Designing a minibinder for a nuclear transport factor 2 family protein

A tryptophan in a loop is the landmark of this site on a bacterial nuclear transport factor 2 family protein. The same surface includes a helix, stretches of strand and a tail rich in proline and glycine. All structures and binding outcomes here are computed predictions, and none comes from an experiment.

Target sequence: MSTISTPAAAIQLYIDGVADGDAAALESAFHPDARMFGALGGQRVDIPIAEMIAMVSAQPANVDGTFKATVRSIEEHGDVASATVDEENFWGSVSFTDVFSLACFDGNWQIVGKIFTHTGGAPPGA

Starting binder sequence: MTNSEYFQLFYKAFKVIRSQEPPSNEEIKEALENLKEISKSKNYLIVAKFELERLLERATNPEIREEIRKAAEEVKKRL

Folding the sequences together gives this model.
């Protein structure tokens, strides 16, 4: 298993993982006990990260080649960090803003929480 | 069925499971049928497992709950 040596590397692994539906990349980026909490289309979402991974593995965020993610900020505080990422065209049509909490475990940075808000668009067929 | 068409069935079930108002028995049965259908796709099998477990939490009718439980067990056998 590769070492994820910075918070930025963990965030990039998340971005690449959701874009491609790469479960292994996502499992490396997230602590296994991580959770995702937020809302989609007015629906409250509170799920273990394994479920998020299953969803994007079933259909990748970059389904039509238009997915874009922008890292707005990363704030590192010793062995913990936070990050904000704006996502557009998730599944071709949804925008989110994600707030991540990260920690370093034995030299390895992992995401321990993802909070998100639905900022625009709707899932396909909504 | 295409992967995108399976996604649409998944999202319809997703909305029923997470509705603020309690879903009707009819809505729960429709979500169950949608989840059974997406479970035919290898890409959606793990998602179907998670969503069936959540659907069971929303169902109150004993016969419907048993149908959901049976579907969840069939999905687990294939994982």
């Amino acid at each position: 298993m590769s070492t994820i040596s910075t918070p930025a590397a963990a965030i990039q692994l998340y971005i690449d993982g959701v874009a491609d539906g790469d479960a292994a990349a996502l499992e490396s980026a997230f602590h296994p006990d991580a959770r995702m909490f937020g809302a989609l289309g007015g629906q409250r979402v509170d799920i273990p990260i394994a479920e998020m991974i299953a969803m994007v593995s079933a259909q990748p965020a970059n389904v039509d080649g238009t997915f874009k993610a922008t890292v707005r900020s990363i704030e590192e505080h010793g062995d913990v960090a936070s990050a904000t990422v704006d996502e557009e065209n998730f599944w071709g049509s949804v925008s989110f803003t994600d707030v991540f909490s990260l920690a370093c475990f034995d030299g390895n940075w992992q995401i321990v929480g993802k909070i998100f808000t639905h900022t625009g668009g709707a899932p396909p067929g909504a | 069925m295409t992967n995108s068409e399976y996604f649409q069935l998944f999202y319809k079930a997703f909305k029923v499971i997470r509705s603020q108002e309690p879903p009707s028995n009819e809505e729960i049965k429709e979500a169950l049928e949608n989840l059974k259908e997406i479970s035919k796709s290898k890409n959606y099998l793990i998602v179907a497992k998670f969503e069936l477990e959540r659907l069971l939490e929303r169902a109150t009718n004993p016969e419907i709950r048993e149908e959901i439980r049976k579907a969840a067990e069939e999905v687990k056998k294939r994982l």

The 79-residue binder meets the target with its first and third helices. From helix 1, Phe7 rests against that tryptophan, Trp91, while Phe10 and Phe14 touch target Met55. Helix 3 lies along the target helix running through Ala50, Glu51, Ala54 and Ala58. Each variant is made from, and compared with, the template, meaning the best design so far.

Variant 1. What happens when E51Q replaces an acid on binder helix 3 with a neutral amide? Result: The variant is predicted to bind far worse. Binder Glu51 lies near the target's own Glu51, so removing one negative charge might be expected to ease repulsion. Yet the variant cannot be placed reliably on the target, which the contacts do not explain. The starting design remains the template.

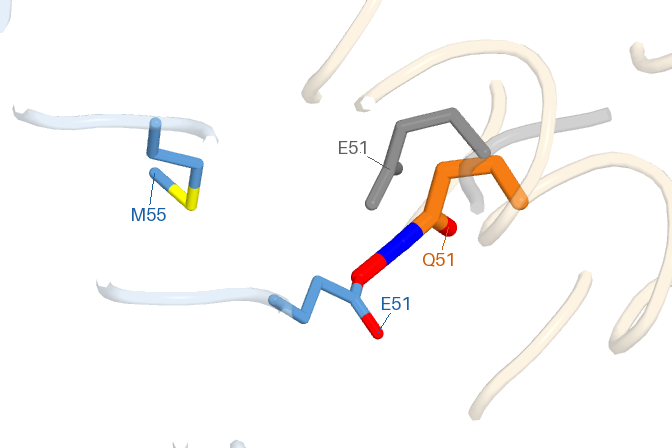
E51Q is shown with the old side chain in gray, the new one in orange, and target Glu51 and Met55 in blue. The close-ups each come from a single predicted structure, whose polar contacts are dashed; the discussion ignores those that don't recur across predictions.

Variant 2. How does the binder fare with F7I, Q8L and R18D on helix 1 and Y44K on helix 3? Result: It is far inferior by the score and is discarded. In the template, Phe7 touches target Gln59, Trp91, Pro123 and Pro124, Gln8 meets target Gly125, and Tyr44 covers target Ala58. Binder Arg18 forms a salt bridge with target Glu51. No dependable arrangement emerges for the variant, and either the lost rings or the reversed charge could contribute.

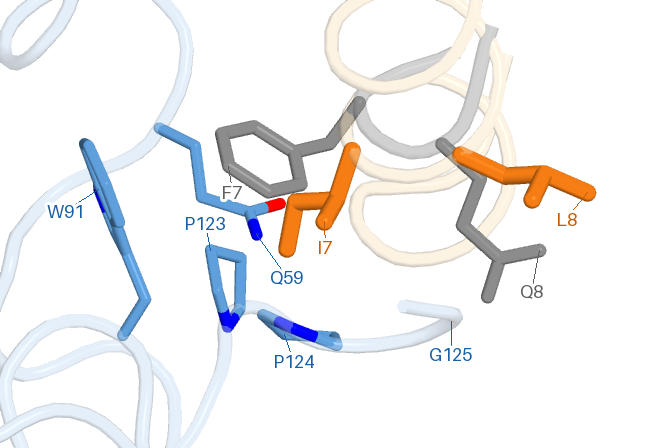
F7I and Q8L are overlaid on the template's pose beside target Gln59, Trp91, Pro123, Pro124 and Gly125.

Variant 3. What follows from pairing Y11I with R18Y on helix 1? Result: A much weaker binder is expected, so the template stands. Binder Tyr11 had lain against target Leu40, Pro123 and Ala126. Isoleucine has a shorter reach, and tyrosine at position 18 cannot form the salt bridge to target Glu51. The variant's placement is too uncertain to say what either does instead.

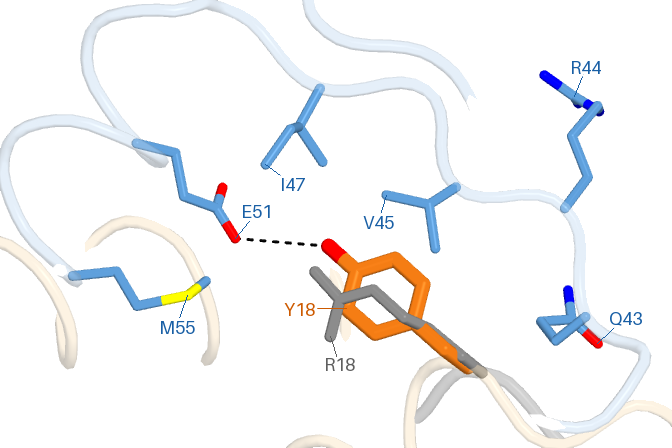
R18Y appears among target Gln43, Val45, Ile47 and Glu51.

Variant 4. What about F10D on helix 1 with I46Q, F50I and R54Y on helix 3? Result: The set is predicted to be very harmful and is dropped. Binder Phe10 had covered target Met55, Ile46 and Phe50 had shared target Ala54, and Arg54 had paired with target Glu51. The binder now finds no convincing position, perhaps because aspartate and glutamine are poor partners for this nonpolar patch, though no substitution is tested separately.

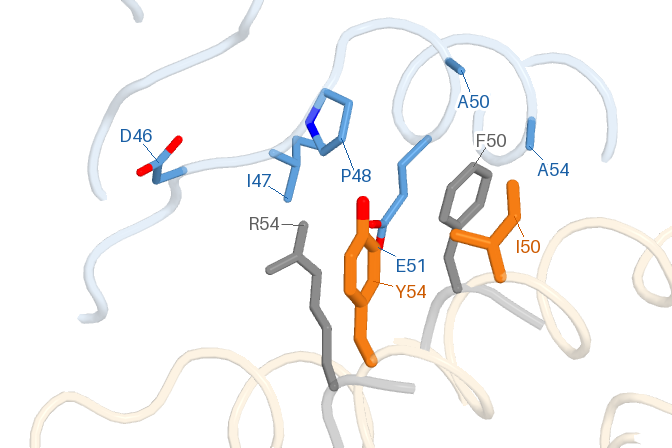
R54Y and F50I are drawn with target Ile47, Pro48, Ala50, Glu51 and Ala54.

Variant 5. What does F10M do alone on helix 1? Result: Predicted binding is far worse, and Phe10 stays. The ring had rested on target Met55, whereas methionine yields no trustworthy complex. Both side chains are hydrophobic, so this position probably depends on the breadth or rigidity of the ring.

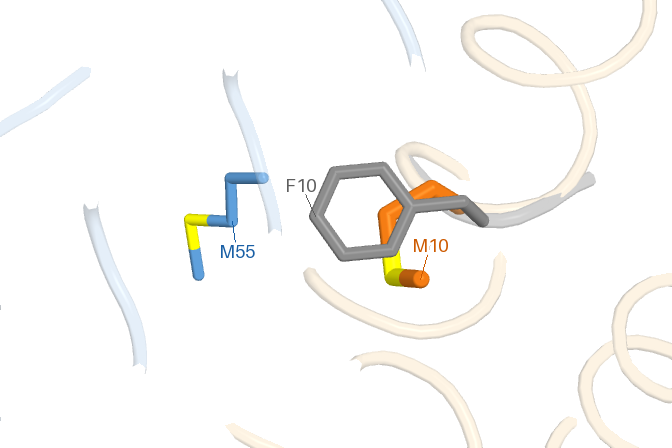
F10M is overlaid on the template's pose next to target Met55.

Variant 6. How do K15M on helix 1 and Y44W on helix 3 work together? Result: The variant is predicted to bind better and becomes the template. Lys15 had only grazed target Gln43, while Met15 settles against both Gly41 and Gln43. Trp44 keeps the tyrosine's contact with target Ala58 and extends to Gln59. The backbone of binder Gln20 gains a hydrogen bond to target Gln43, although Phe14 loses target Leu40 and Gln43. Broader packing plausibly helps, but the credit belongs to the pair.

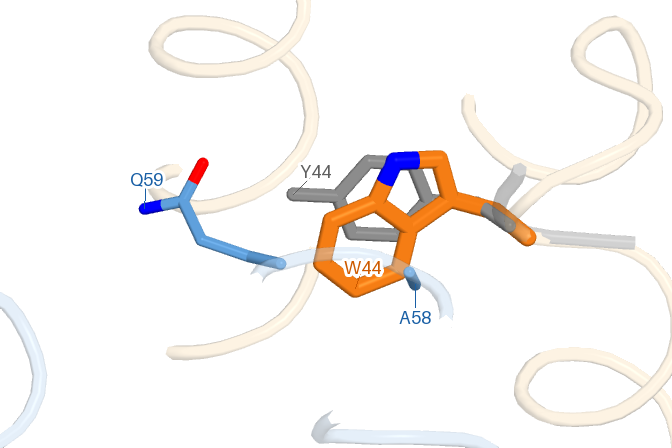
Y44W is shown beside target Ala58 and Gln59.

Variant 7. What comes of Y11F and F14D on helix 1 with F50Y and R54P on helix 3? Result: By the score this variant is far inferior, and it is set aside. Template Phe14 touches target Val45 and Met55, nonpolar neighbors ill suited to aspartate, and proline may disrupt helix 3. The other substitutions remove a hydroxyl near target Leu40 and add one near target Ala50. Without a reliable complex, these effects cannot be separated.

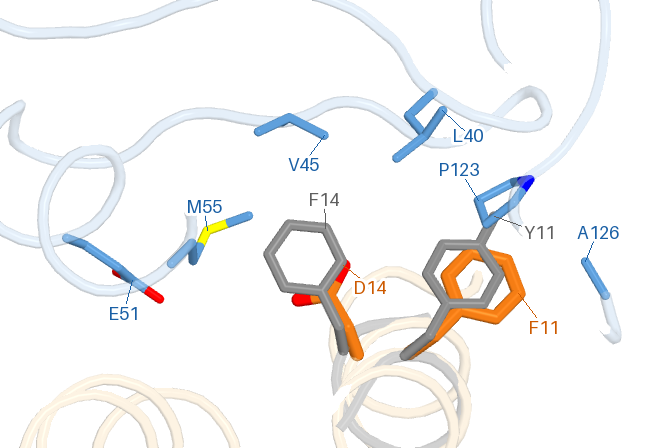
Y11F and F14D are overlaid on the template's pose with target Leu40, Val45, Met55, Pro123 and Ala126.

Variant 8. And R54H by itself on helix 3? Result: The substitution is predicted to be helpful and is carried forward. Arg54 began with a salt bridge to target Glu51, but in the current template it sits near the positive charge of target Arg35. The shorter, mostly neutral histidine forms a hydrogen bond to target Glu51. It probably trades repulsion for a useful polar contact.

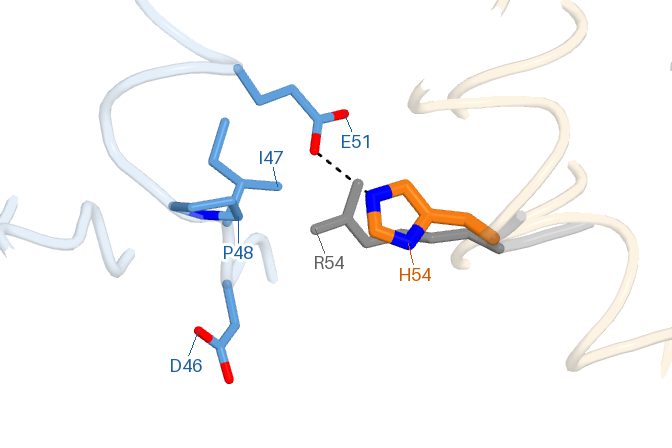
R54H is drawn with target Asp46, Ile47, Pro48 and Glu51.

Variant 9. What is the effect of R18Y on helix 1 with N43R on helix 3? Result: The variant is expected to be a weaker binder and is not kept. Tyr18 leans on target Val45 in place of the salt bridge to target Glu51. Arg43 forms a hydrogen bond to the backbone of target Ala58, which asparagine scarcely reached. Meanwhile Phe7 loses target Pro124 and Val47 loses target Met55, so the losses may outweigh the gains.

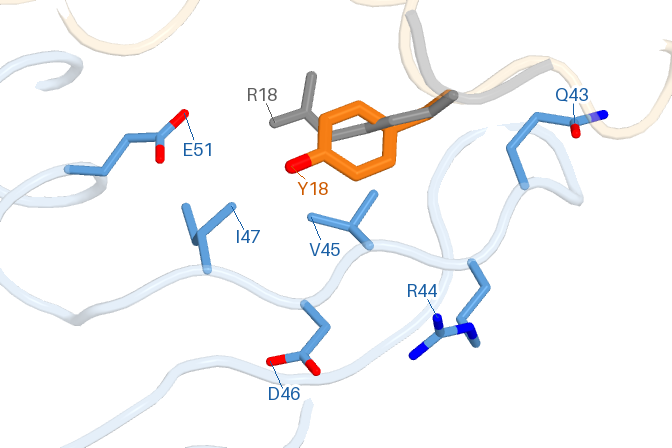
R18Y is shown near target Gln43, Val45, Ile47 and Glu51.

Variant 10. Where do M15F on helix 1 and E51H on helix 3 lead? Result: The pair is predicted to be very harmful, leaving the template unchanged. Phe15 touches target Gly41 and Gln43 as methionine did, and binder His51 only brushes target Glu51. Binder His54 gains packing against that glutamate, while Val47 loses target Met55. These modest shifts do not account for so large a drop.

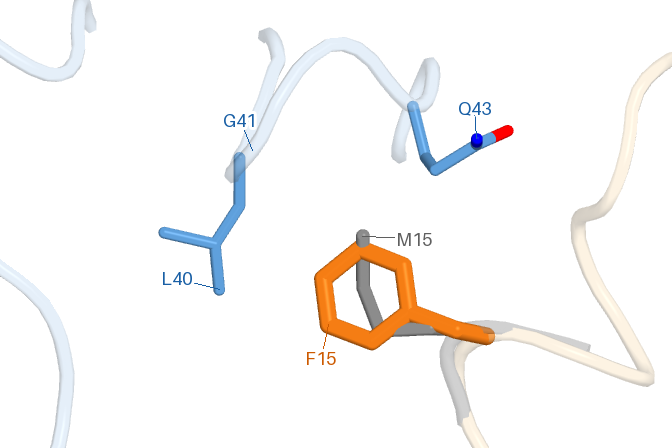
M15F appears beside target Leu40, Gly41 and Gln43.

Variant 11. What if helix 1 takes S4N, Q8E, Y11I and R18Y? Result: This variant is superior by the score and becomes the template. Asn4 forms a hydrogen bond to target Gln59, which serine hardly touched. Glu8 adds target Pro124 to its Gly125 contact, and Ile11 leaves target Leu40 to lie along Pro123, Gly125 and Ala126. Tyr18 exchanges the salt bridge for packing against target Gln43 and Val45. Binder Phe14 regains target Leu40, though Met15 loses its packing and Val47 loses target Met55. Y11I and R18Y fared badly in variant 3, so their value seems to depend on the substitutions around them.

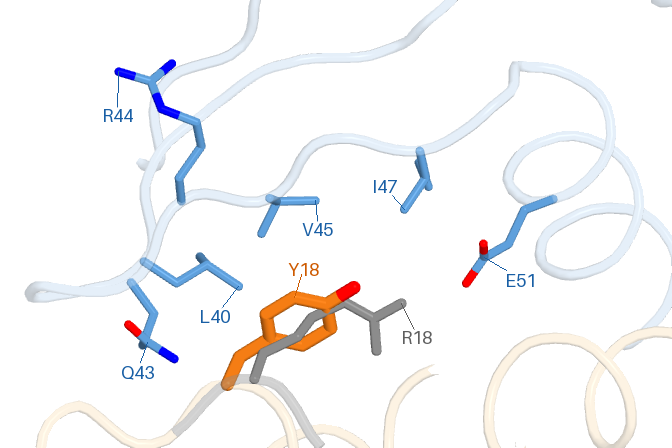
R18Y is drawn with target Leu40, Gln43, Val45 and Glu51.

Variant 12. How does the design respond to I11S on helix 1, S19A in the following loop, and N43F and R58L on helix 3? Result: It is predicted to bind much worse and is discarded. No clear binding arrangement remains. Of the replaced residues, only Ile11 had real packing, against the target's tail, while the others skimmed target Gln43 or Ala58. A small polar serine there is therefore a plausible, unproven cause.

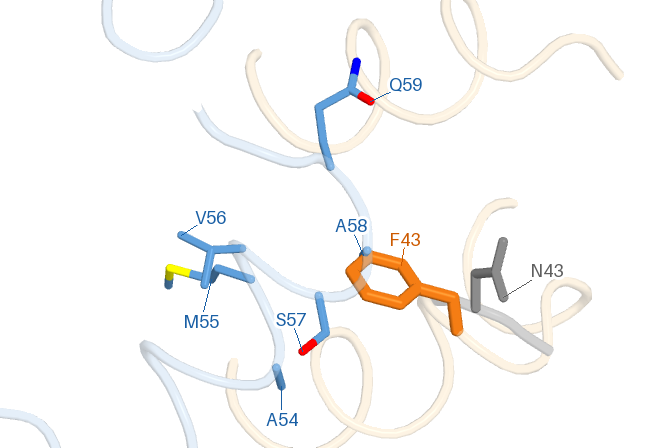
N43F is overlaid on the template's pose near target Ala54, Met55, Ala58 and Gln59.

Variant 13. What do N3L, F7V and E8L on helix 1 do with F50L on helix 3? Result: A far weaker binder is expected, and the template holds. Leucine cannot reproduce the side-chain hydrogen bonding of Asn3, which engages target Gln59 and the Ala58 backbone. The rings against target Trp91 and Ala50 also go, as does the glutamate beside target Pro124. Any of these losses might explain why the binder's position becomes uncertain.

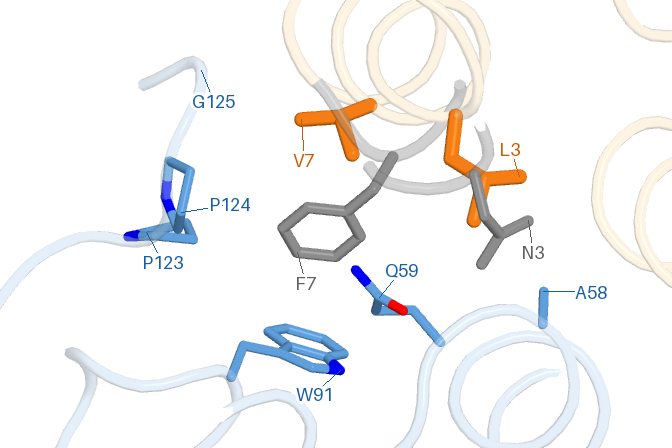
F7V and N3L are overlaid on the template's pose with target Ala58, Gln59, Trp91 and Pro124.

Variant 14. What happens with E8Y, I11L and Y18H on helix 1 and F50K on helix 3? Result: The variant is far inferior by the score and is dropped. The binder sits differently: Tyr8 contacts target Leu40, Gln43 and Val45, and Leu11 meets target Val45 and Met55, both positions having left the tail. Position 18 moves from the target's strand to Ala58, and position 50 from its helix to Gly125. These new contacts apparently make a poorer fit.

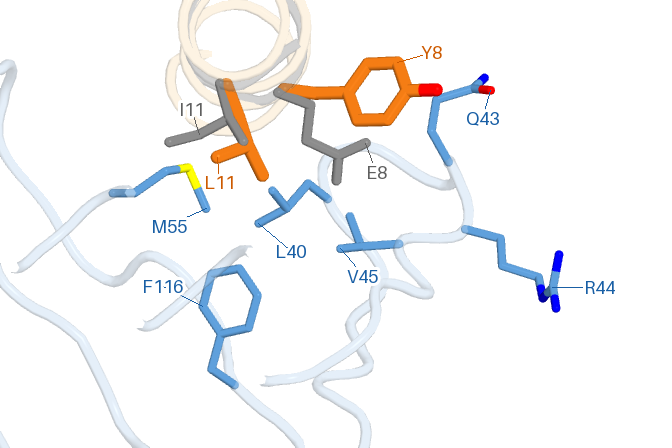
I11L and E8Y are shown with the old binder laid onto the new pose, near target Leu40, Gln43, Val45 and Met55.

Variant 15. What about F7M on helix 1 with W44K on helix 3? Result: Binding is predicted to be far worse, so both rings stay. Met7 retains target Gln59, Trp91 and Pro124 but misses Pro123. Lys44 touches target Ala58 and forms a hydrogen bond to its backbone, but loses Gln59. Binder Asn3 and Asn4 lose their hydrogen bonds, and new packing by Asn3, Tyr6 and Tyr18 seems not to compensate.

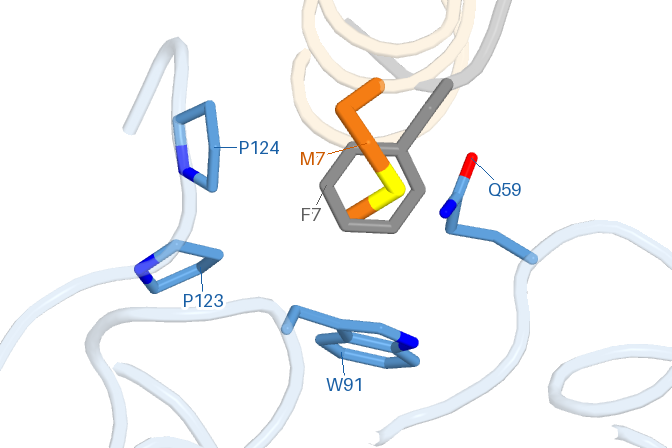
F7M appears among target Gln59, Trp91, Pro123 and Pro124.

Variant 16. What does N4D do near the start of helix 1? Result: It is predicted to be harmless, with about the same outcome as the template, which keeps Asn4. Aspartate preserves the hydrogen bond to target Gln59, and binder Gln20 gains contact with target Gly41. Either side chain can presumably accept the bond.

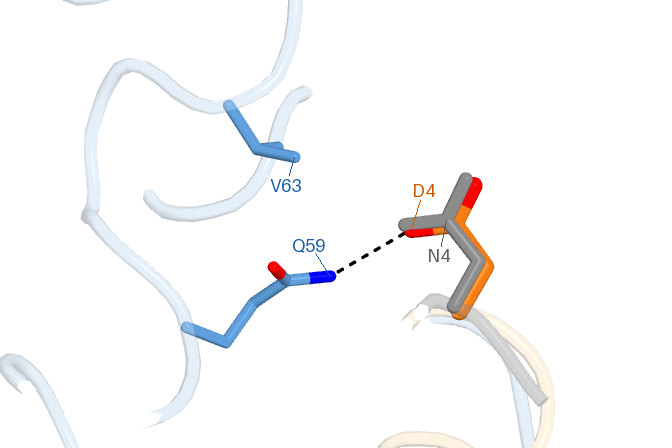
N4D is drawn with target Gln59 and Val63.

The best design overall is variant 11, which carries S4N, Q8E, Y11I, K15M, R18Y, Y44W and R54H. It is predicted to bind far better than the start, with a confidently modelled interface.

Final binder sequence: MTNNEYFELFIKAFMVIYSQEPPSNEEIKEALENLKEISKSKNWLIVAKFELEHLLERATNPEIREEIRKAAEEVKKRL

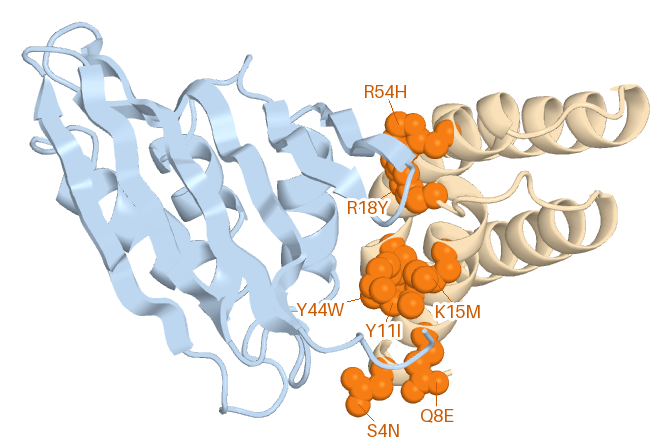
The final complex shows the target in pale blue and the binder in pale orange, with side chains that differ from the start as orange spheres.

What, then, does this target want? The predictions favor an aromatic core on the binder: Phe7 against target Trp91 and the tail prolines, Phe10 and Phe14 against target Met55, and Phe50 beside nonpolar Ile46 and Val47 along the target helix. The evidence is most direct for Phe10, the only one of these changed alone.

Around that core, they favor hydrogen bonds to target Gln59 from Asn3 and from asparagine or aspartate at position 4, and histidine over arginine at position 54, facing target Glu51. Trp44 over target Ala58 and Gln59 is favored together with Met15. Glu8 and Ile11 along the tail and Tyr18 on the strand are supported only as a group with Asn4.

The predictions argue against combinations that shrink the core rings or replace them with charges, and against proline within helix 3, though it was never tried alone. They also favor keeping binder Glu51 despite its like-charged neighbor, so an apparent repulsion is worth testing alone before it is designed away.